# Mutating a nanobody against a helix-turn-helix regulator

The target is a helix-turn-helix transcriptional regulator from Lactobacillaceae.

Target sequence: MNFALINLRNEHKLSQRELGVFVGCSDGTISKIELGKIYPSMELAIKLANFFDITIDELVGRKNEQGRDTLQQKD

Starting nanobody, numbered sequentially rather than by an antibody scheme: EVQLVESGGGLVQPGRSLTLSCAASGSGQSTPTHGWYRQAPGKQRELVAAIGGGFPNNADSVKGRFTISRDNAKNSIYLQMNSLRPEDTALYYCARYKIRSGYHRYWGQGTQVTVSS

Predicted starting complex, target first:
Amino acid sequence: MNFALINLRNEHKLSQRELGVFVGCSDGTISKIELGKIYPSMELAIKLANFFDITIDELVGRKNEQGRDTLQQKD
Amino acid sequence: EVQLVESGGGLVQPGRSLTLSCAASGSGQSTPTHGWYRQAPGKQRELVAAIGGGFPNNADSVKGRFTISRDNAKNSIYLQMNSLRPEDTALYYCARYKIRSGYHRYWGQGTQVTVSS
């Protein structure tokens, strides 16, 4: 289950279909990534990260350094 | 603030082409993402094409027939619609998204496209 992508999409009030059009994939591809059934290609991961204005590390949950999350502790 | 003005709609026969235009005006022209939506009577509004970060993309329902493009010099977004079908009849809206400073979706007033024999 990719909670980071689910949360990002819902925060921006996008359907899986809308996000797919913005980044160039089907809504089924978005659904499978969110369910953890597949990984995005590097090209798709870059498009997702650029669309949401985050790093690839933040998108995939590789690391979460203090103060870099969109959930900012004190904003 | 962003103002969006659509134009280019009209009545056309099936198989013909139209080009829709969207003039964007206002301050803060750093937005990377625009889209074209359509809404037929009694149907939900659907995104048919988007352009962001220099990458144009289409919904599957119009793949191969519609092309979105951007002309930054004219601050304009276009939708080239080819091989039009009666099912493409709808009110077409230009939309702009602002992601970085909070979510905003801006709509124009729409331009009607009617495809009928």
């Amino acid at each position: 289950m990719n909670f980071a992508l689910i949360n990002l999409r819902n925060e921006h009030k996008l359907s899986q279909r809308e996000l797919g059009v913005f980044v160039g994939c089907s809504d089924g591809t978005i659904s499978k990534i969110e369910l953890g059934k597949i990984y995005p290609s590097m090209e798709l991961a870059i498009k997702l990260a650029n669309f949401f204005d985050i790093t690839i590390d933040e998108l995939v949950g590789r690391k979460n350094e203090q103060g870099r999350d969109t959930l900012q502790q004190k904003d | 603030e962003v103002q969006l003005v659509e134009s280019g709609g009209g009545l056309v026969q099936p198989g013909r082409s139209l080009t829709l235009s969207c003039a964007a005006s206002g301050s803060g022209q750093s937005t990377p993402t625009h889209g074209w939506y359509r809404q037929a009577p009694g149907k939900q509004r659907e995104l048919v094409a988007a352009i962001g970060g220099g990458f144009p993309n289409n919904a599957d329902s119009v793949k191969g027939r519609f092309t979105i493009s951007r002309d930054n010099a004219k601050n304009s977004i276009y939708l080239q619609m080819n091989s039009l079908r009666p099912e493409d009849t709808a009110l077409y809206y230009c939309a702009r998204y602002k992601i970085r400073s909070g979510y905003h979706r801006y709509w124009g007033q729409g331009t009607q496209v009617t495809v009928s024999s």

All structures and effects described here come from computer prediction, and none has been measured.

1. What happens when the starting nanobody receives A50I, N57Q, Y97W and Y103G? It is predicted to bind worse, so the starting design remains the parent sequence. In the parent, binder A50 and Y97 rest against target F22, and binder Y103 lies against target H12. Binder N57 hydrogen-bonds to the backbone of target V21 and F22 and touches target G24. The mutant cannot be placed reliably, which leaves its contacts unknown. Larger side chains may crowd F22, but no single mutation can be blamed.

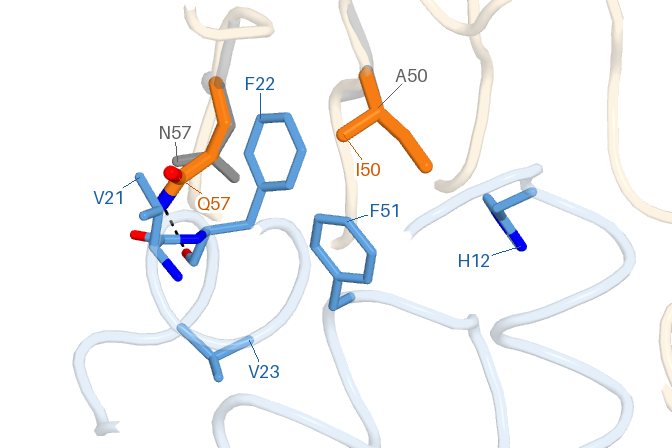
N57Q and A50I, with the old binder laid onto the new pose, showing old side chains in gray, new ones in orange and target H12, V21, F22, V23 and F51 in blue. Only one of the repeated predictions is pictured each time, with dashes for its possible hydrogen bonds; some don't hold up in repeat predictions, and the text doesn't count them.

2. How do T33Y, N57F and R105M affect the design? Predicted affinity is lower, and the mutations are dropped. In the parent sequence, binder T33 touches target F22, while binder R105 forms a salt bridge with target E18 and a hydrogen bond to the backbone of target K13. The new binding geometry is uncertain, but chemistry suggests a cost: methionine cannot form a salt bridge, and phenylalanine lacks the hydrogen-bonding amide of N57.

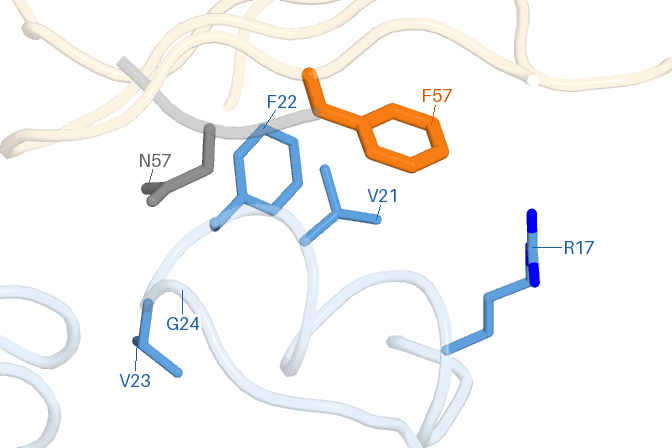
N57F, shown with target R17, V21, F22, V23 and G24.

3. What does Y97F do by itself? The design ranks about the same, and the parent sequence keeps Y97. With or without its hydroxyl, this CDR3 ring sits against target F22, suggesting that the hydroxyl adds little in this setting.

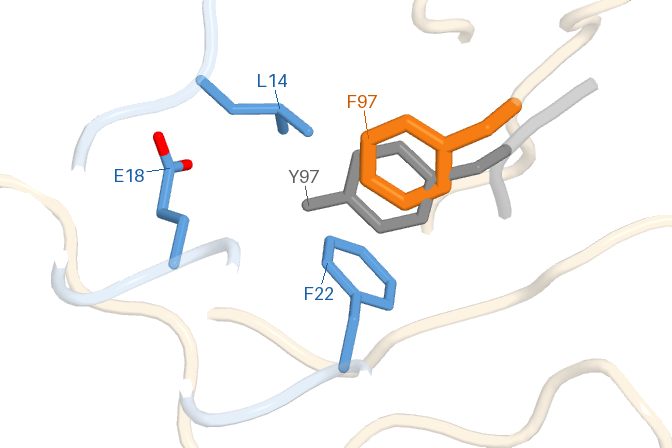
Y97F, shown with target L14, E18 and F22.

4. What follows from combining N57W, I99F, Y103Q and R105A? The modelled interaction gets weaker, so none is retained. Binder I99 originally nestles against target H12 and F52, and the other mutations replace residues that reach target H12, E18 and the backbone around F22. No dependable pose emerges for comparison. Removing the amide of N57 and the charge of R105 is a plausible cause, as in step 2.

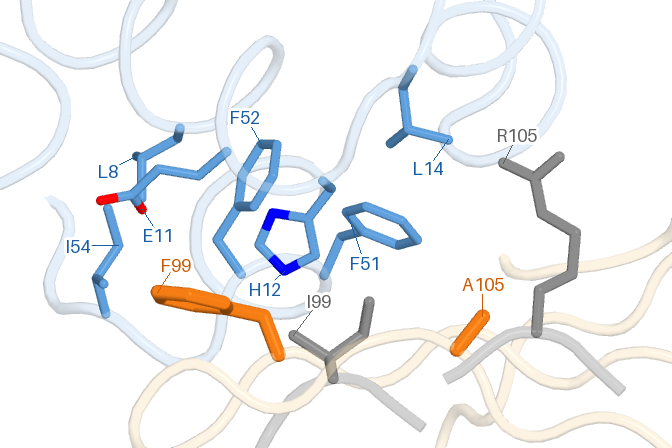
I99F and R105A, with target residues including H12, L14, F51 and F52.

5. Where does a design with A50M, A59S, I99M and Y103N rank? It ranks worse than the parent sequence and is set aside. Binder A59 only grazes target V21 in the parent, whereas A50, I99 and Y103 make closer contacts around target F22 and H12. Methionine may be too long for the space at position 50, although the mutant's placement is too uncertain to confirm this.

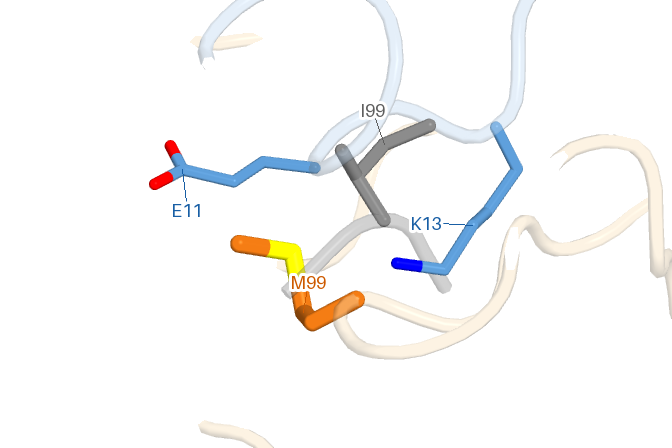
I99M with target E11 and K13, the old binder superimposed on the new pose.

6. What is the effect of T33H alone? This design is predicted to bind better and becomes the parent sequence. In CDR1, threonine touches target F22, whereas histidine lies against target F51 and hydrogen-bonds to its backbone. The gain belongs to this one mutation, probably because the imidazole ring offers both a flat packing surface and a polar nitrogen that reaches farther than threonine's hydroxyl.

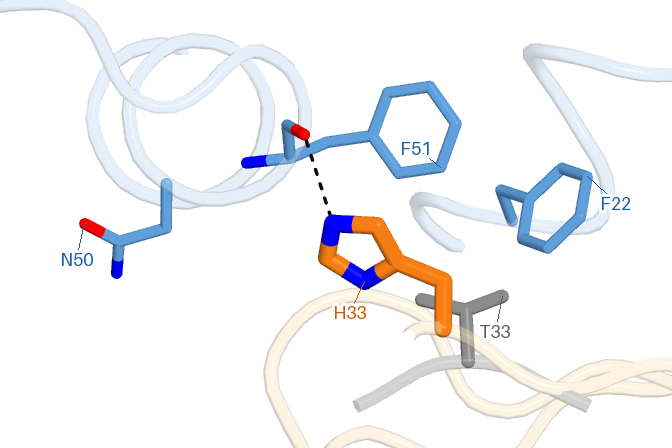
T33H, shown with target F22, N50 and F51.

7. How does the binder respond to A50N, I51T and F55M in CDR2? Predicted affinity is far lower, and the parent sequence stands. Beforehand, binder A50 fits against target V21 and F22, binder I51 skims F22, and binder F55 leans on target K47. Afterward, there is no trustworthy pose. A larger, polar asparagine may suit the hydrophobic V21 and F22 surface poorly, though the other mutations could also contribute.

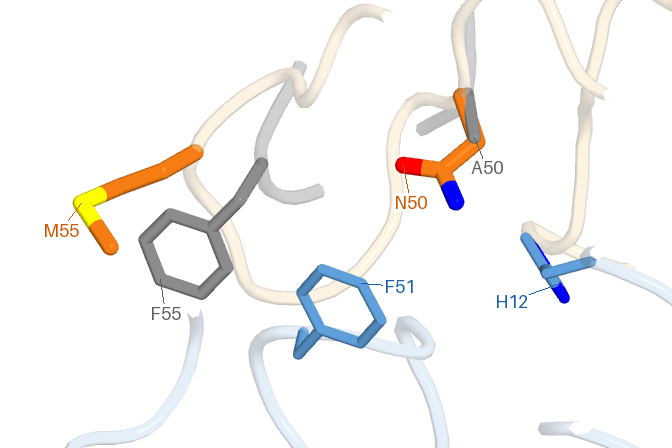
A50N and F55M with target H12 and F51, the old binder overlaid on the new pose.

8. What comes of G52T, I99R and Y103G? Together they are expected to enhance affinity, and all enter the parent sequence. Binder G52 has only glancing contact with target F22 and F51, but T52 hydrogen-bonds to the F22 backbone and presses against F51. The other mutations give up packing: R99 leaves target H12 and F52 for faint contact with target N50, F51 and D53, and G103 hardly reaches H12. The contacts point to T52 as the source of the gain, but this step does not isolate it.

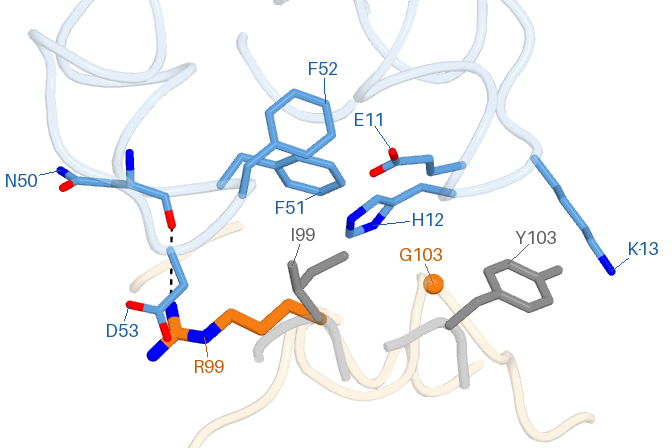
I99R and Y103G, with target residues including H12, N50, F51, F52 and D53.

9. Which way do G28I, P32Y, Y97F and G102L move the prediction? The design ranks worse and is discarded. In the current parent sequence, binder Y97 hydrogen-bonds to target H12 and lies among H12, L14, F22 and F51. F97 keeps only the F22 contact, and binder A50 also loses target V21. Binder positions 28 and 32 make no lasting contact either way, and 102 stays peripheral. Y97F is neutral in step 3, but tyrosine now has more to lose, so the same mutation may carry a cost here.

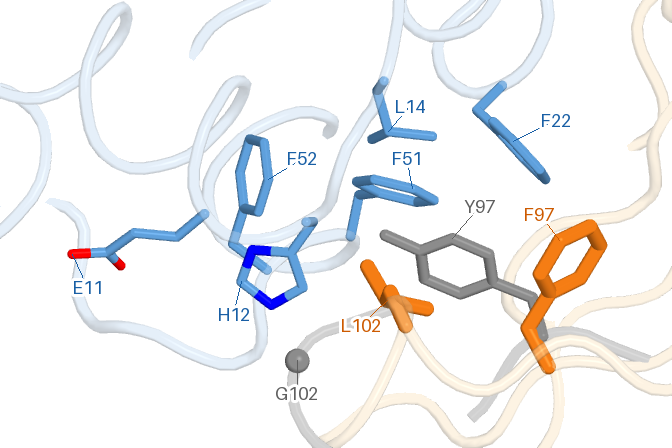
Y97F and G102L, with target E11, H12, L14, F22, F51 and F52.

10. What do A50W, N57S and G102L do to the interaction? In the model it becomes much weaker, leaving the parent sequence unchanged. With no reliable pose, any explanation rests on the old contacts. Tryptophan probably overfills the space between binder position 50 and target V21 and F22, and serine may be too short to reproduce the backbone hydrogen bonding of N57. Binder G102 only brushes target E11 and H12 to begin with.

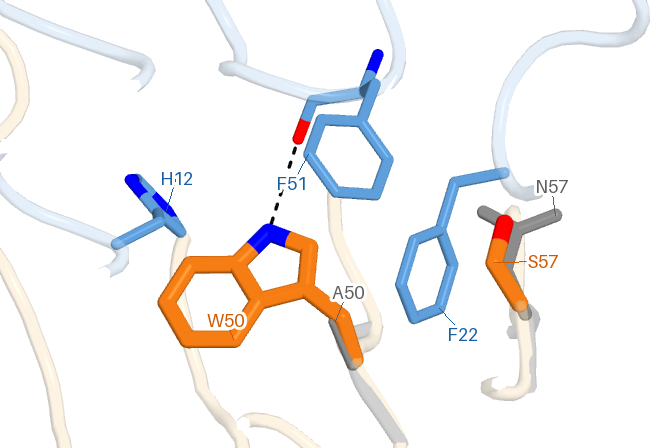
N57S and A50W with target H12, F22 and F51, the old binder laid onto the new pose.

11. How does the combination of N57Q, Y97D and G102Y fare? It is expected to reduce affinity sharply and is not carried forward. The model finds no convincing arrangement for this complex. Aspartate would put a charge where binder Y97 meets the hydrophobic target residues L14, F22 and F51, which is likely unfavorable. Glutamine preserves the amide of N57, but its extra length may misalign that group with the target backbone.

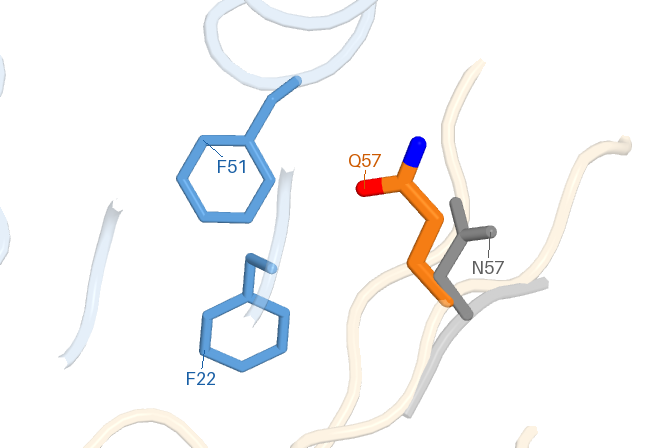
N57Q with target F22 and F51, the old binder superimposed on the new pose.

12. What results from Q29V, Y97L, R99I and G102R? Predicted affinity is higher, making this the new parent sequence. Binder L97 gives up tyrosine's contacts with target H12 and L14 but stays against target F22 and F51. The restored I99 packs among target H12, F51 and F52, and its backbone hydrogen-bonds to H12. Binder R102 merely skirts target E11, H12 and K13, and position 29 has no stable contact before or after. Renewed hydrophobic packing at 99 plausibly helps, which would mean that step 8 gains despite I99R.

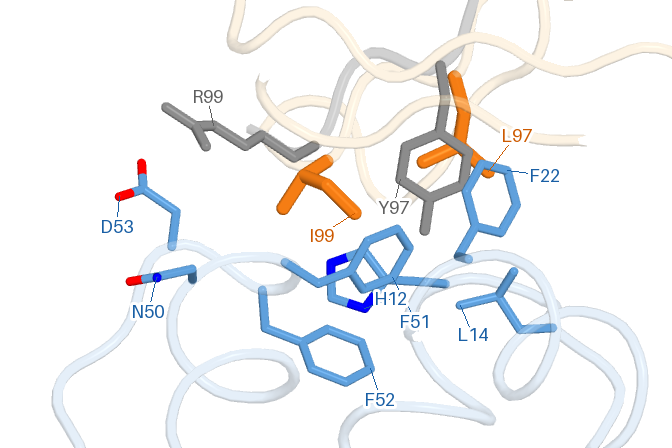
Y97L and R99I, with target residues including H12, L14, F22, F51 and F52.

13. What happens with I99L as the only mutation? The design is predicted to bind worse, so I99 stays. Leucine touches the same target residues, H12, F51 and F52, and keeps the backbone hydrogen bond, so the contacts do not explain the difference. Isoleucine branches closer to the backbone and may fit this surface more closely.

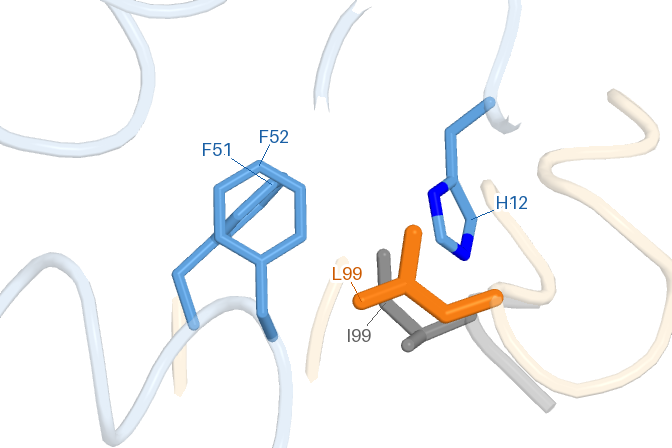
I99L with target H12, F51 and F52, the old binder overlaid on the new pose.

14. How do T31V, L97Y, I99L and R100H compare with the parent sequence? They weaken the modelled interaction and are not kept. Binder R100 forms a salt bridge with target D53, which H100 replaces with a hydrogen bond and packing. Y97 gains target L14 and a hydrogen bond to the target H12 backbone, but binder positions 99 and 105 lose their hydrogen bonds to H12. Position 31 makes no consistent contact. I99L is already unfavorable alone, and losing the salt bridge may add to the cost.

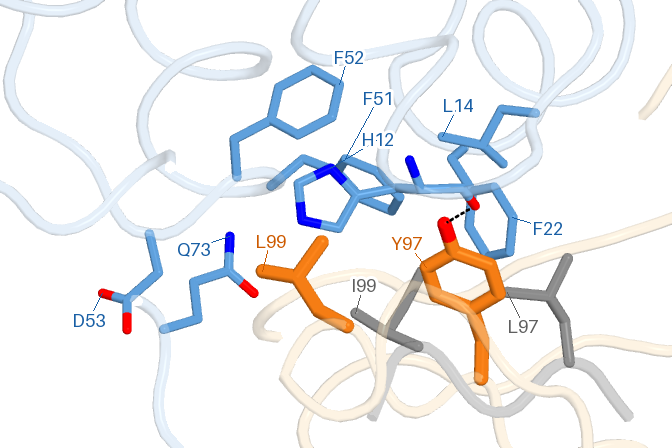
I99L and L97Y, with target residues including H12, L14, F22, F51, F52 and D53.

15. What is the outcome of N58Y, S101N, R102K and G103A? The design ranks worse, and the parent sequence is retained. Binder A103 gains packing against target H12, but K102 loses arginine's light contacts with target E11, H12 and K13, and binder A50 no longer packs against target V21. Position 58 still just grazes V21, and 101 has no steady partner. These small, opposing changes reveal no clear cause.

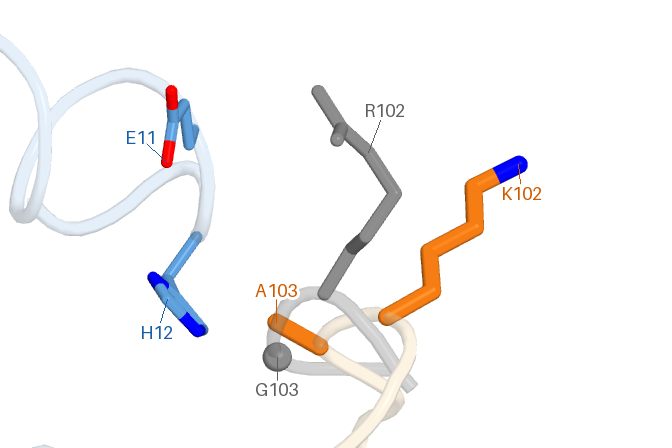
G103A and R102K, shown with target E11 and H12.

16. What do H34M, F55E, P56A and N58A bring about? The modelled interaction gets stronger, and all are adopted. Binder F55 has no persistent contact in the parent sequence at this stage, whereas E55 lies along target K47 and forms a salt bridge with it. Positions 34 and 58 remain marginal, and 56 has no steady contact. Binder T52 loses its hydrogen bond to target F22 and its packing against target F51, and now rests on F22. The new charge pair is the likeliest benefit, though the accompanying mutations may also reshape the loops.

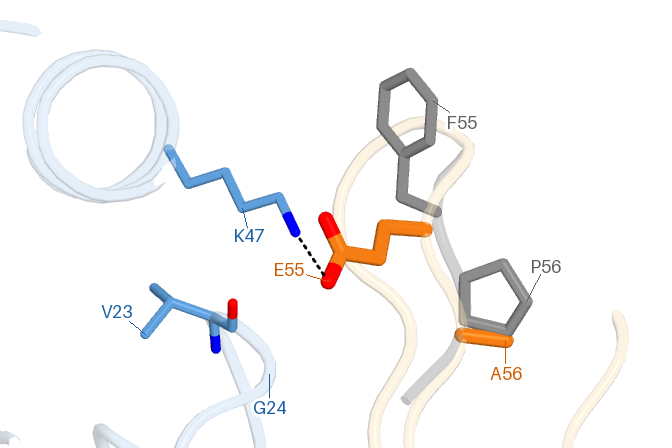
F55E and P56A, shown with target V23, G24 and K47.

The design from step 16 is the best overall. It has a confidently modelled interface and is predicted to bind far better than the starting nanobody. It carries Q29V, T33H, H34M, G52T, F55E, P56A, N58A, Y97L, G102R and Y103G.

Final sequence: EVQLVESGGGLVQPGRSLTLSCAASGSGVSTPHMGWYRQAPGKQRELVAAITGGEANAADSVKGRFTISRDNAKNSIYLQMNSLRPEDTALYYCARLKIRSRGHRYWGQGTQVTVSS

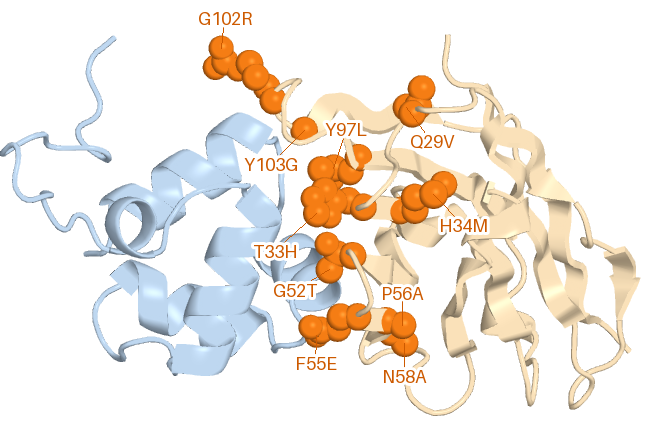
The whole final complex, with the target in pale blue, the binder in pale orange and side chains that differ from the start as orange spheres.

Against this target, the predictions favor compact side chains around F22, supplied by binder L47, A50, T52 and L97. On the neighboring surface, they favor histidine at binder position 33, against target F51 and its backbone, and isoleucine at 99, against target H12, F51 and F52. These last two choices have the most direct support, since single mutations place histidine above threonine and isoleucine above leucine.

Around that core, the favored design matches the target's charges: binder E55 with target K47, binder R100 with target D53, and binder R105 with target E18. Binder Y37 also hydrogen-bonds to E18, while binder N57 and R105 bond to the target backbone.

The predictions argue against enlarging binder A50 or replacing N57, since every design that does either ranks worse and lacks a reliable pose. They also disfavor aspartate at 97 and the loss of arginine at 100 or 105. Each of these cautions comes from combined mutations, so the part played by any one residue remains an inference.